# A minibinder for a cyanobacterial MEKHLA domain

Our starting design is a 68-residue minibinder that lays two helices against its target, a signal transduction protein with a MEKHLA (PAS) sensory domain from Cyanophyceae.

Target sequence: MEPWLQPAALRQARRICVSFQRWTGRSLLPNPAEDDWSLGQQLFDWSQPVLSHGSEADPILNYGNQAALTLWEYLWTEWVQLPSRFTAEPMAQAERSTLLAQAARQGYTSHYSGIRISRTGRRFRIENACIWTVLDEAGNPVGQAATFDHWRFL

Starting binder: MTREEKEEEFKLGMQIINQTGKWVKFDYKAAQKDPKLSKEQKKQALENFIEVLEILAEATELHEEDLQ

Structure prediction before any mutation:
């Protein structure tokens, strides 16, 4: 069975979608399925990159849809072992922390851009990105997620 | 909104700010050790961490005022 359809990944896909609705009042996906399996497949196949990391002190990626995996050039099994800071150039770390601080005030932030780097060193600028806090089923913060609708290679 | 609802929203907000503080603190510590970062970039990482601490302090103070 595909790794993104395993129970932990399906749970994370649900959390990503529900948390987005909780913070923004909008649905992440246009017509989200009710069951976890179908929702997980929808999110994975969605054309817009979606990714998330956990709540560790050095957060580890725990979800990436096909668009994100293709853009960053990772396999799922590599991705879910990768500290999220490695998705950006070292020079972008301070900018990323600033965006996380902004999200702390609101639970989410939107319309940011920044430079990211793939596994093979390809640089690209993400645009119109949104970051939000991922909540578990009890409402506790367990990580952050992001999505963006445009990117261009540098 | 009821007092109970306000208290639950405050508790959640504090949990989020505290968790973000841990992430920014990690980024700050990593930046200080990175030989590829300029002096200005290392300073910005510190300022980001201080900003999150200030947000936490302000949120705690404002909530206490709201409960009086």
């Amino acid at each position: 069975m595909e790794p993104w359809l395993q129970p932990a990944a399906l749970r994370q896909a649900r959390r990503i979608c529900v948390s987005f609705q909780r913070w923004t009042g909008r649905s992440l996906l246009p017509n989200p399925a009710e069951d976890d399996w179908s929702l997980g497949q929808q999110l994975f196949d969605w054309s817009q990159p979606v990714l998330s990391h956990g709540s560790e002190a050095d957060p580890i990626l725990n979800y990436g849809n096909q668009a994100a995996l293709t853009l960053w050039e990772y396999l799922w099994t590599e991705w879910v072992q990768l500290p999220s800071r490695f998705t950006a150039e070292p020079m972008a770390q301070a900018e990323r922390s600033t965006l996380l601080a902004q999200a702390a005030r609101q639970g989410y932030t939107s319309h940011y851009s920044g430079i990211r780097i793939s596994r093979t060193g390809r640089r690209f600028r993400i645009e119109n990105a949104c970051i939000w806090t991922v909540l578990d089923e009890a409402g506790n913060p367990v990580g952050q997620a992001a999505t963006f609708d445009h990117w261009r290679f540098l | 909104m009821t007092r109970e609802e306000k208290e639950e929203e405050f508790k959640l907000g504090m949990q989020i700010i505290n968790q973000t503080g841990k992430w920014v603190k990690f980024d700050y510590k990593a930046a200080q050790k990175d030989p590829k970062l300029s002096k200005e970039q290392k300073k910005q990482a510190l300022e980001n961490f201080i900003e999150v601490l200030e947000i936490l302090a302000e949120a705690t103070e404002l909530h206490e005022e709201d409960l009086q």

Along the binder's first helix, L12 and I16 meet target W23 and P141, while the binder's own W23 rests by target P59 and Q144. Binder E9 and D27 form salt bridges with target R22 and R96. The second helix runs along target A94, T98 and A101. All structures and binding effects here are computed, not measured.

## The hydrophobic patch and the second helix

Problem: Binder L12 lies against target W23 and P141. What does L12->R do?

Solution: Predicted affinity falls sharply, and no reliable pose emerges. A charge probably suits these nonpolar rings poorly.

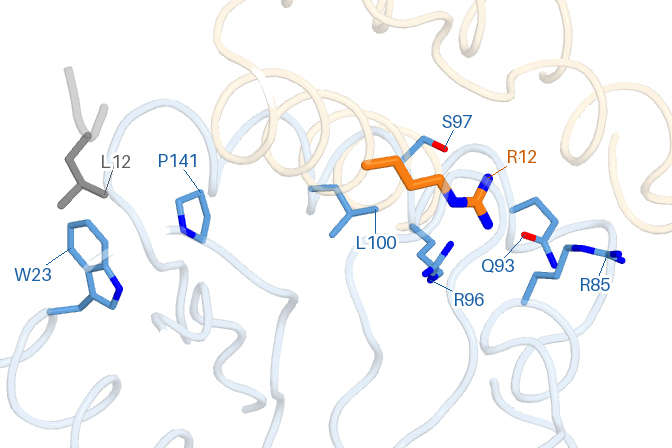
L12->R overlaid on the earlier pose near target W23 and P141, with the old side chain gray, the new orange and target residues blue. Only one of the repeated predictions is pictured each time, with dashes for its possible hydrogen bonds; the discussion ignores those that don't recur across predictions.

Problem: Binder I16 touches target W23, A104, T133 and P141. How does I16->K fare?

Solution: Predicted binding is far weaker, with no dependable placement. Burying lysine's charge is likely costly.

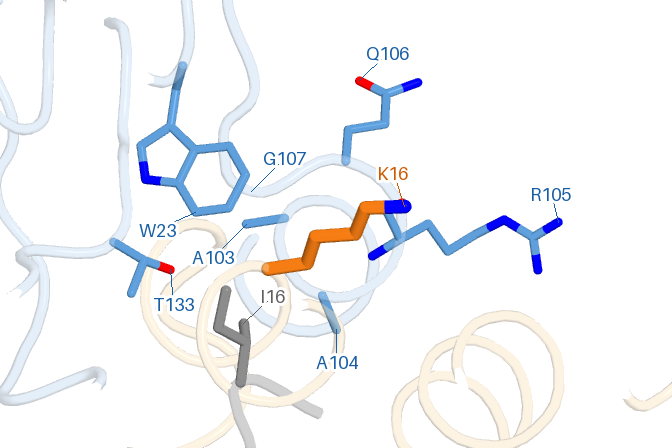
I16->K on the earlier pose, near target W23, A104 and T133.

Problem: Binder N48 hydrogen-bonds to target T98 and the backbone of A94. What follows from N48->D?

Solution: The mutation is predicted to be very harmful, leaving the pose uncertain. Aspartate may fail because it cannot donate hydrogen bonds as the amide does.

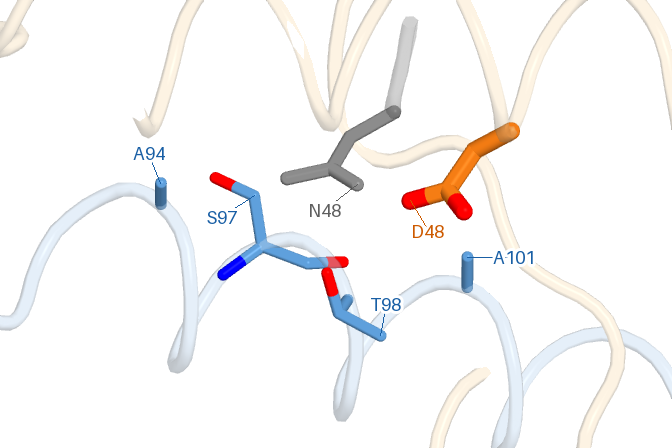
N48->D on the earlier pose, near target A94 and T98.

Problem: Return to binder I16, between target W23 and A104. What about its isomer, through I16->L?

Solution: Predicted affinity falls. Leucine keeps target W23, T133 and P141 but misses A104, and binder N48 loses its packing against target T98. The position of the branch seems to matter.

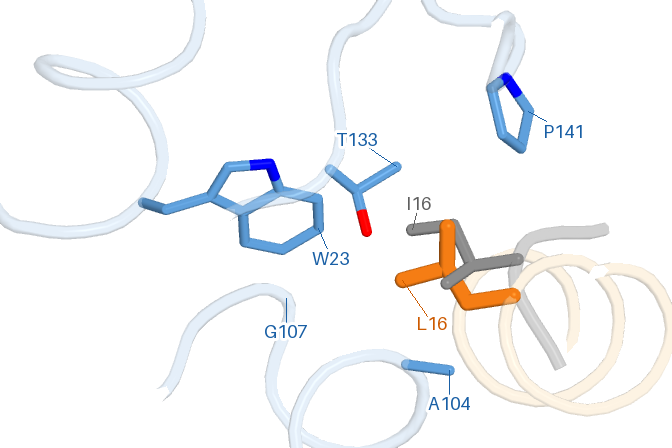
I16->L among target W23, A104, T133 and P141.

Problem: Can the mutation L12->V preserve the binder's fit against target W23 and P141?

Solution: Predicted binding is weaker, and the pose is unresolved. Valine is nonpolar but may lack the reach.

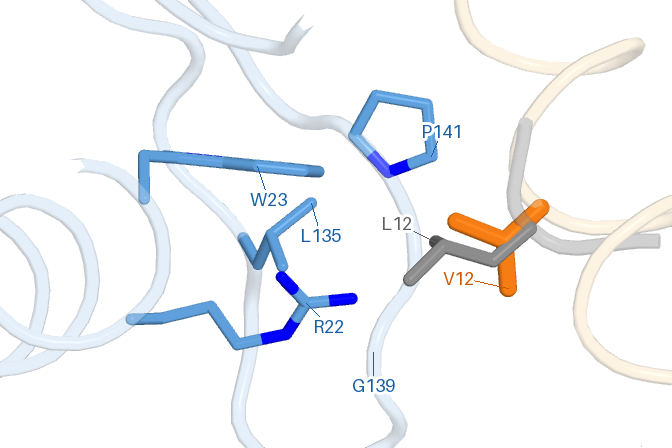
L12->V beside target W23, L135 and P141.

## Beside target S97

Problem: Binder V24 leans on target S97. What happens with the similarly shaped V24->T?

Solution: Predicted affinity falls steeply, with no trustworthy pose. Threonine keeps the bulk and adds a hydroxyl that perhaps finds no partner.

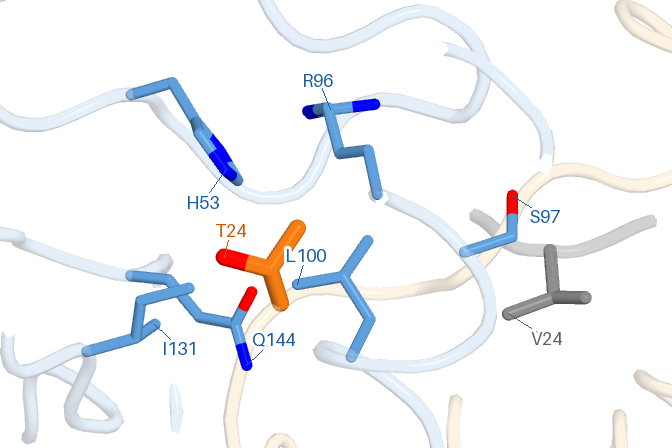
V24->T on the earlier pose, near target S97 and L100.

Problem: And if V24->A shortens the binder side chain facing target S97?

Solution: Predicted affinity rises, making this candidate the best design so far. A24 has no steady target contact. Binder N48 now packs against target A94 instead of T98, and binder E51 meets target T98 and hydrogen-bonds to Q102. Binder T20 and I55 leave target A104 and R105, respectively. Less bulk plausibly lets the helices settle differently.

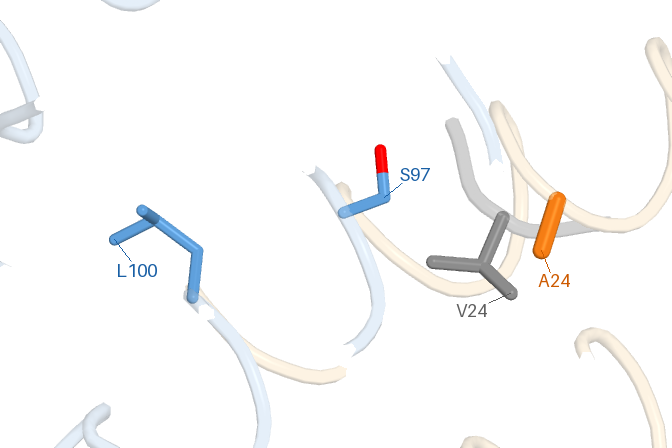
V24->A beside target S97 and L100.

## Around target P141 and A101

Problem: We carry A24 forward. Binder Q15 rests on target P141; what comes of Q15->W?

Solution: Predicted binding is much weaker, without a credible pose. Tryptophan can stack on proline, but may be too large here.

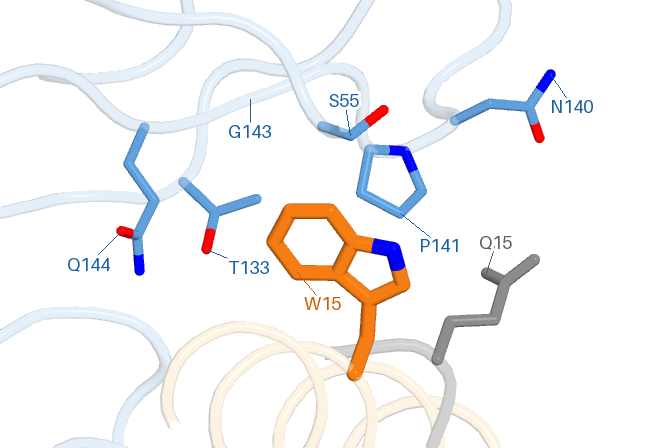
Q15->W near target N140 and P141.

Problem: Binder T20 now touches target S97 and A101. How does T20->L compare?

Solution: It is predicted to be very harmful, and the binder finds no clear placement. Leucine probably crowds the target helix.

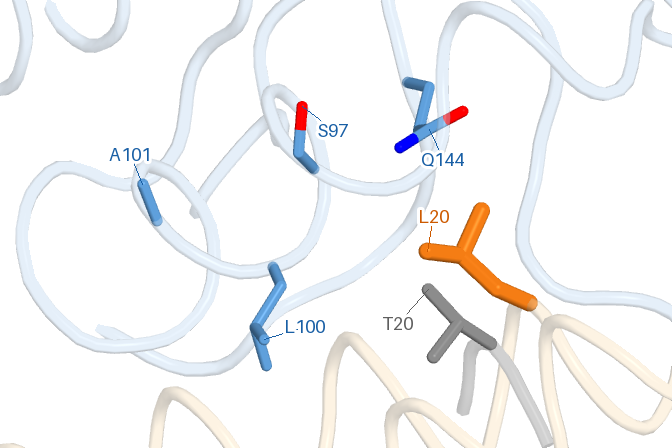
T20->L facing target S97, L100 and A101.

Problem: On the second helix, binder V52 contacts target A101. What should we expect from V52->E?

Solution: Predicted affinity falls a long way, and the pose becomes unreliable. Glutamate's long side chain may put its charge where nothing compensates for it.

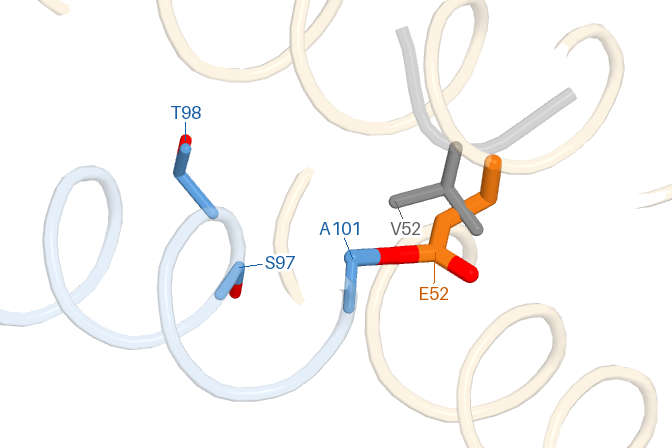
V52->E near target S97, T98 and A101.

Problem: Binder A31 only grazes target M91. Does A31->K matter?

Solution: Predicted binding is far weaker, with no convincing pose. So faint an original contact does not explain the loss.

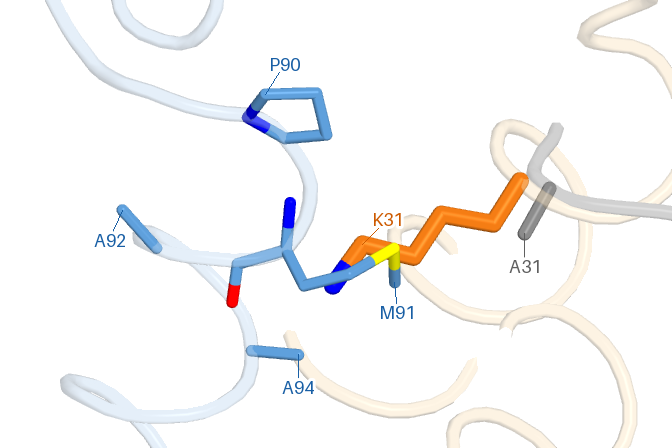
A31->K on the earlier pose, near target P90, M91 and A94.

Problem: Back at target S97 and A101, what if the binder sheds a methyl group through T20->S?

Solution: Predicted affinity falls sharply. Serine hydrogen-bonds to the backbone of target L100, but binder N48 loses its packing against target A94, and binder E51 leaves target T98 and Q102. With leucine also disfavored, the site seems to need threonine's size.

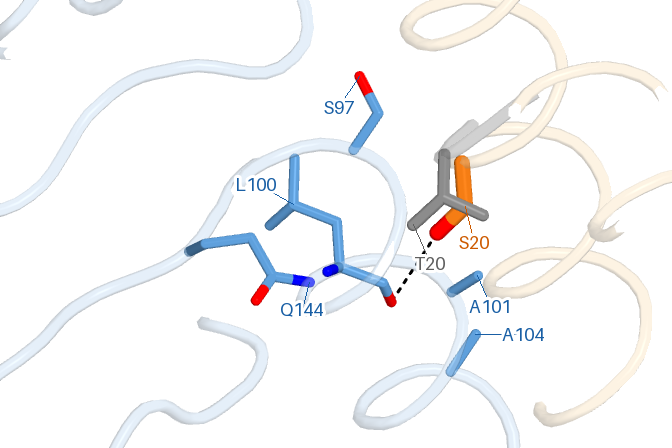
T20->S beside target S97, L100 and A101.

## The loop at target S55

Problem: Binder Q19 touches target S55 and hydrogen-bonds to its backbone. What does Q19->H change?

Solution: Predicted binding is much weaker. Histidine contacts target P141 instead of S55. Binder D27 gains a salt bridge to target R96, while binder E51 loses target T98 and Q102. The rigid ring may be unable to follow the loop.

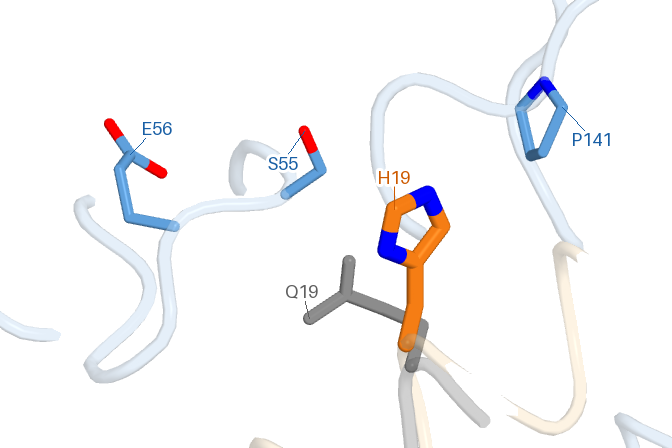
Q19->H near target S55, E56 and P141.

Problem: At that same contact with target S55, how does the binder take Q19->M?

Solution: The mutation is predicted to be helpful, and joins A24 in the best design so far. Methionine gives up the hydrogen bond but spans target S55, P141 and G143. Its flexible, nonpolar chain likely repays the loss through broader packing.

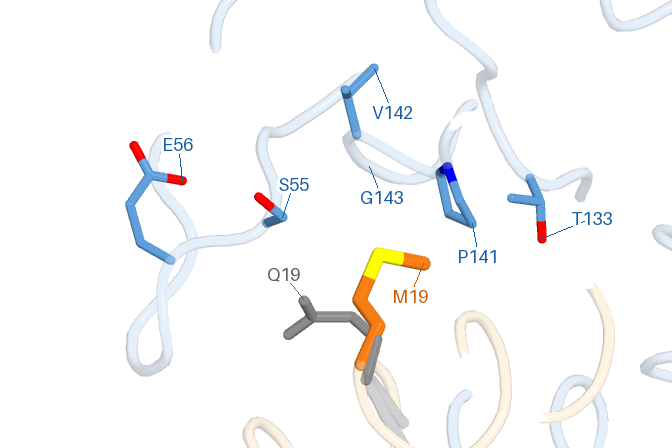
Q19->M among target S55, P141 and G143.

## Along the target helix and beside P59

Problem: Binder E51 touches target T98 and hydrogen-bonds to Q102. What is the effect of E51->D?

Solution: Predicted affinity is about unchanged, and we keep E51. Aspartate only brushes target T98 and misses Q102, suggesting that those contacts contribute little.

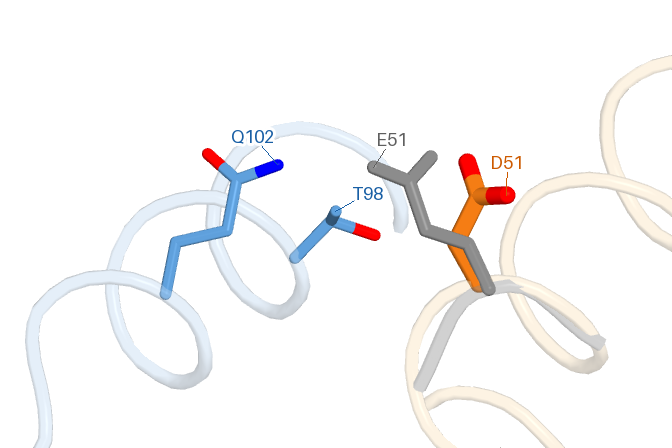
E51->D beside target T98 and Q102.

Problem: Binder W23 contacts target H53, S55, A57, P59, G143 and Q144, and hydrogen-bonds to the E56 backbone. What happens with W23->Q?

Solution: It is predicted to be harmless but no improvement, so tryptophan stays. Glutamine retains the bond to target E56, touches A57 and P59, and adds hydrogen bonds to S97 and Q144. Binder M19 also reaches target Q144. These gains may offset the lost ring packing.

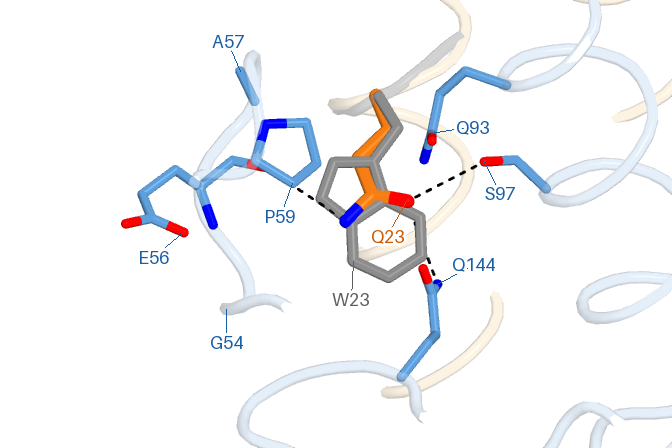
W23->Q among target E56, A57, P59, S97 and Q144.

Problem: Binder V52 still sits against target A101. Where does V52->D lead?

Solution: Predicted binding is stronger, and the mutation is kept. The pose shifts: D52 forms a salt bridge with target R96, hydrogen-bonds to Q93 and lies against L100. Binder E9 and D27 gain salt bridges to target R22 and R96, and binder N48 meets target Q93. Binder I16, T20 and D27 lose target A104, S97 and the A94 backbone, respectively. The shorter acid may position its charge better than glutamate, though that candidate also lacked M19, so length is not isolated.

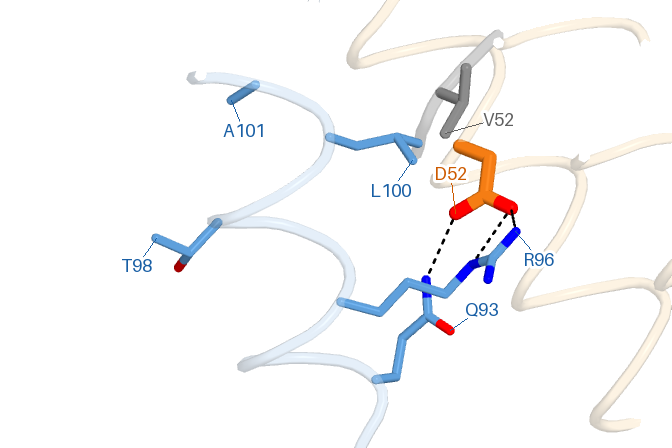
V52->D near target Q93, R96, L100 and A101.

## The whole interface

The best design overall combines V24->A, Q19->M and V52->D, and its predicted binding is far stronger than the starting design's.

Final binder: MTREEKEEEFKLGMQIINMTGKWAKFDYKAAQKDPKLSKEQKKQALENFIEDLEILAEATELHEEDLQ

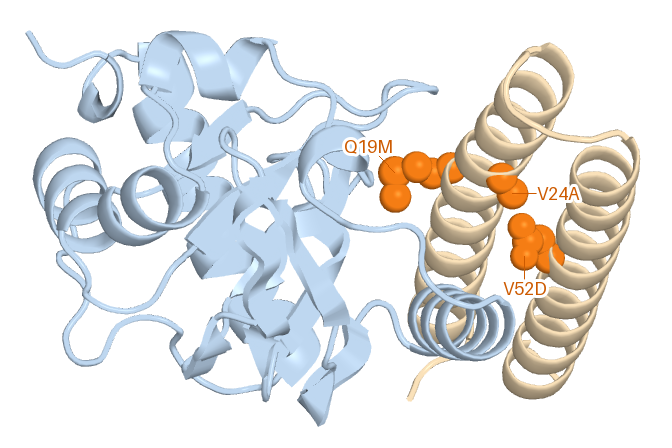
The final complex, with the target pale blue, the binder pale orange and side chains that differ from the start as orange spheres.

On the binder's first helix, the predictions favor leucine at 12 and isoleucine at 16 against target W23 and P141, flexible methionine at 19 beside target S55, threonine at 20 against target L100, and a small alanine at 24. Binder position 23 accepts tryptophan or glutamine, both bonding to the target's E56 backbone.

On the second helix, they favor asparagine over aspartate at 48, and aspartate at 52 near target Q93 and R96, while position 51 tolerated either acid before the pose shifted. Binder E9, D27 and D66 pair with target R22, R96 and R105 in the final model, although no candidate tests them.

The predictions argue against positive charges at binder positions 12, 16 and 31, tryptophan at 15, histidine at 19, threonine at 24 and glutamate at 52. Even conservative swaps at 12, 16 and 20 lower predicted affinity, so this target appears to want the matching shape as well as the matching chemistry.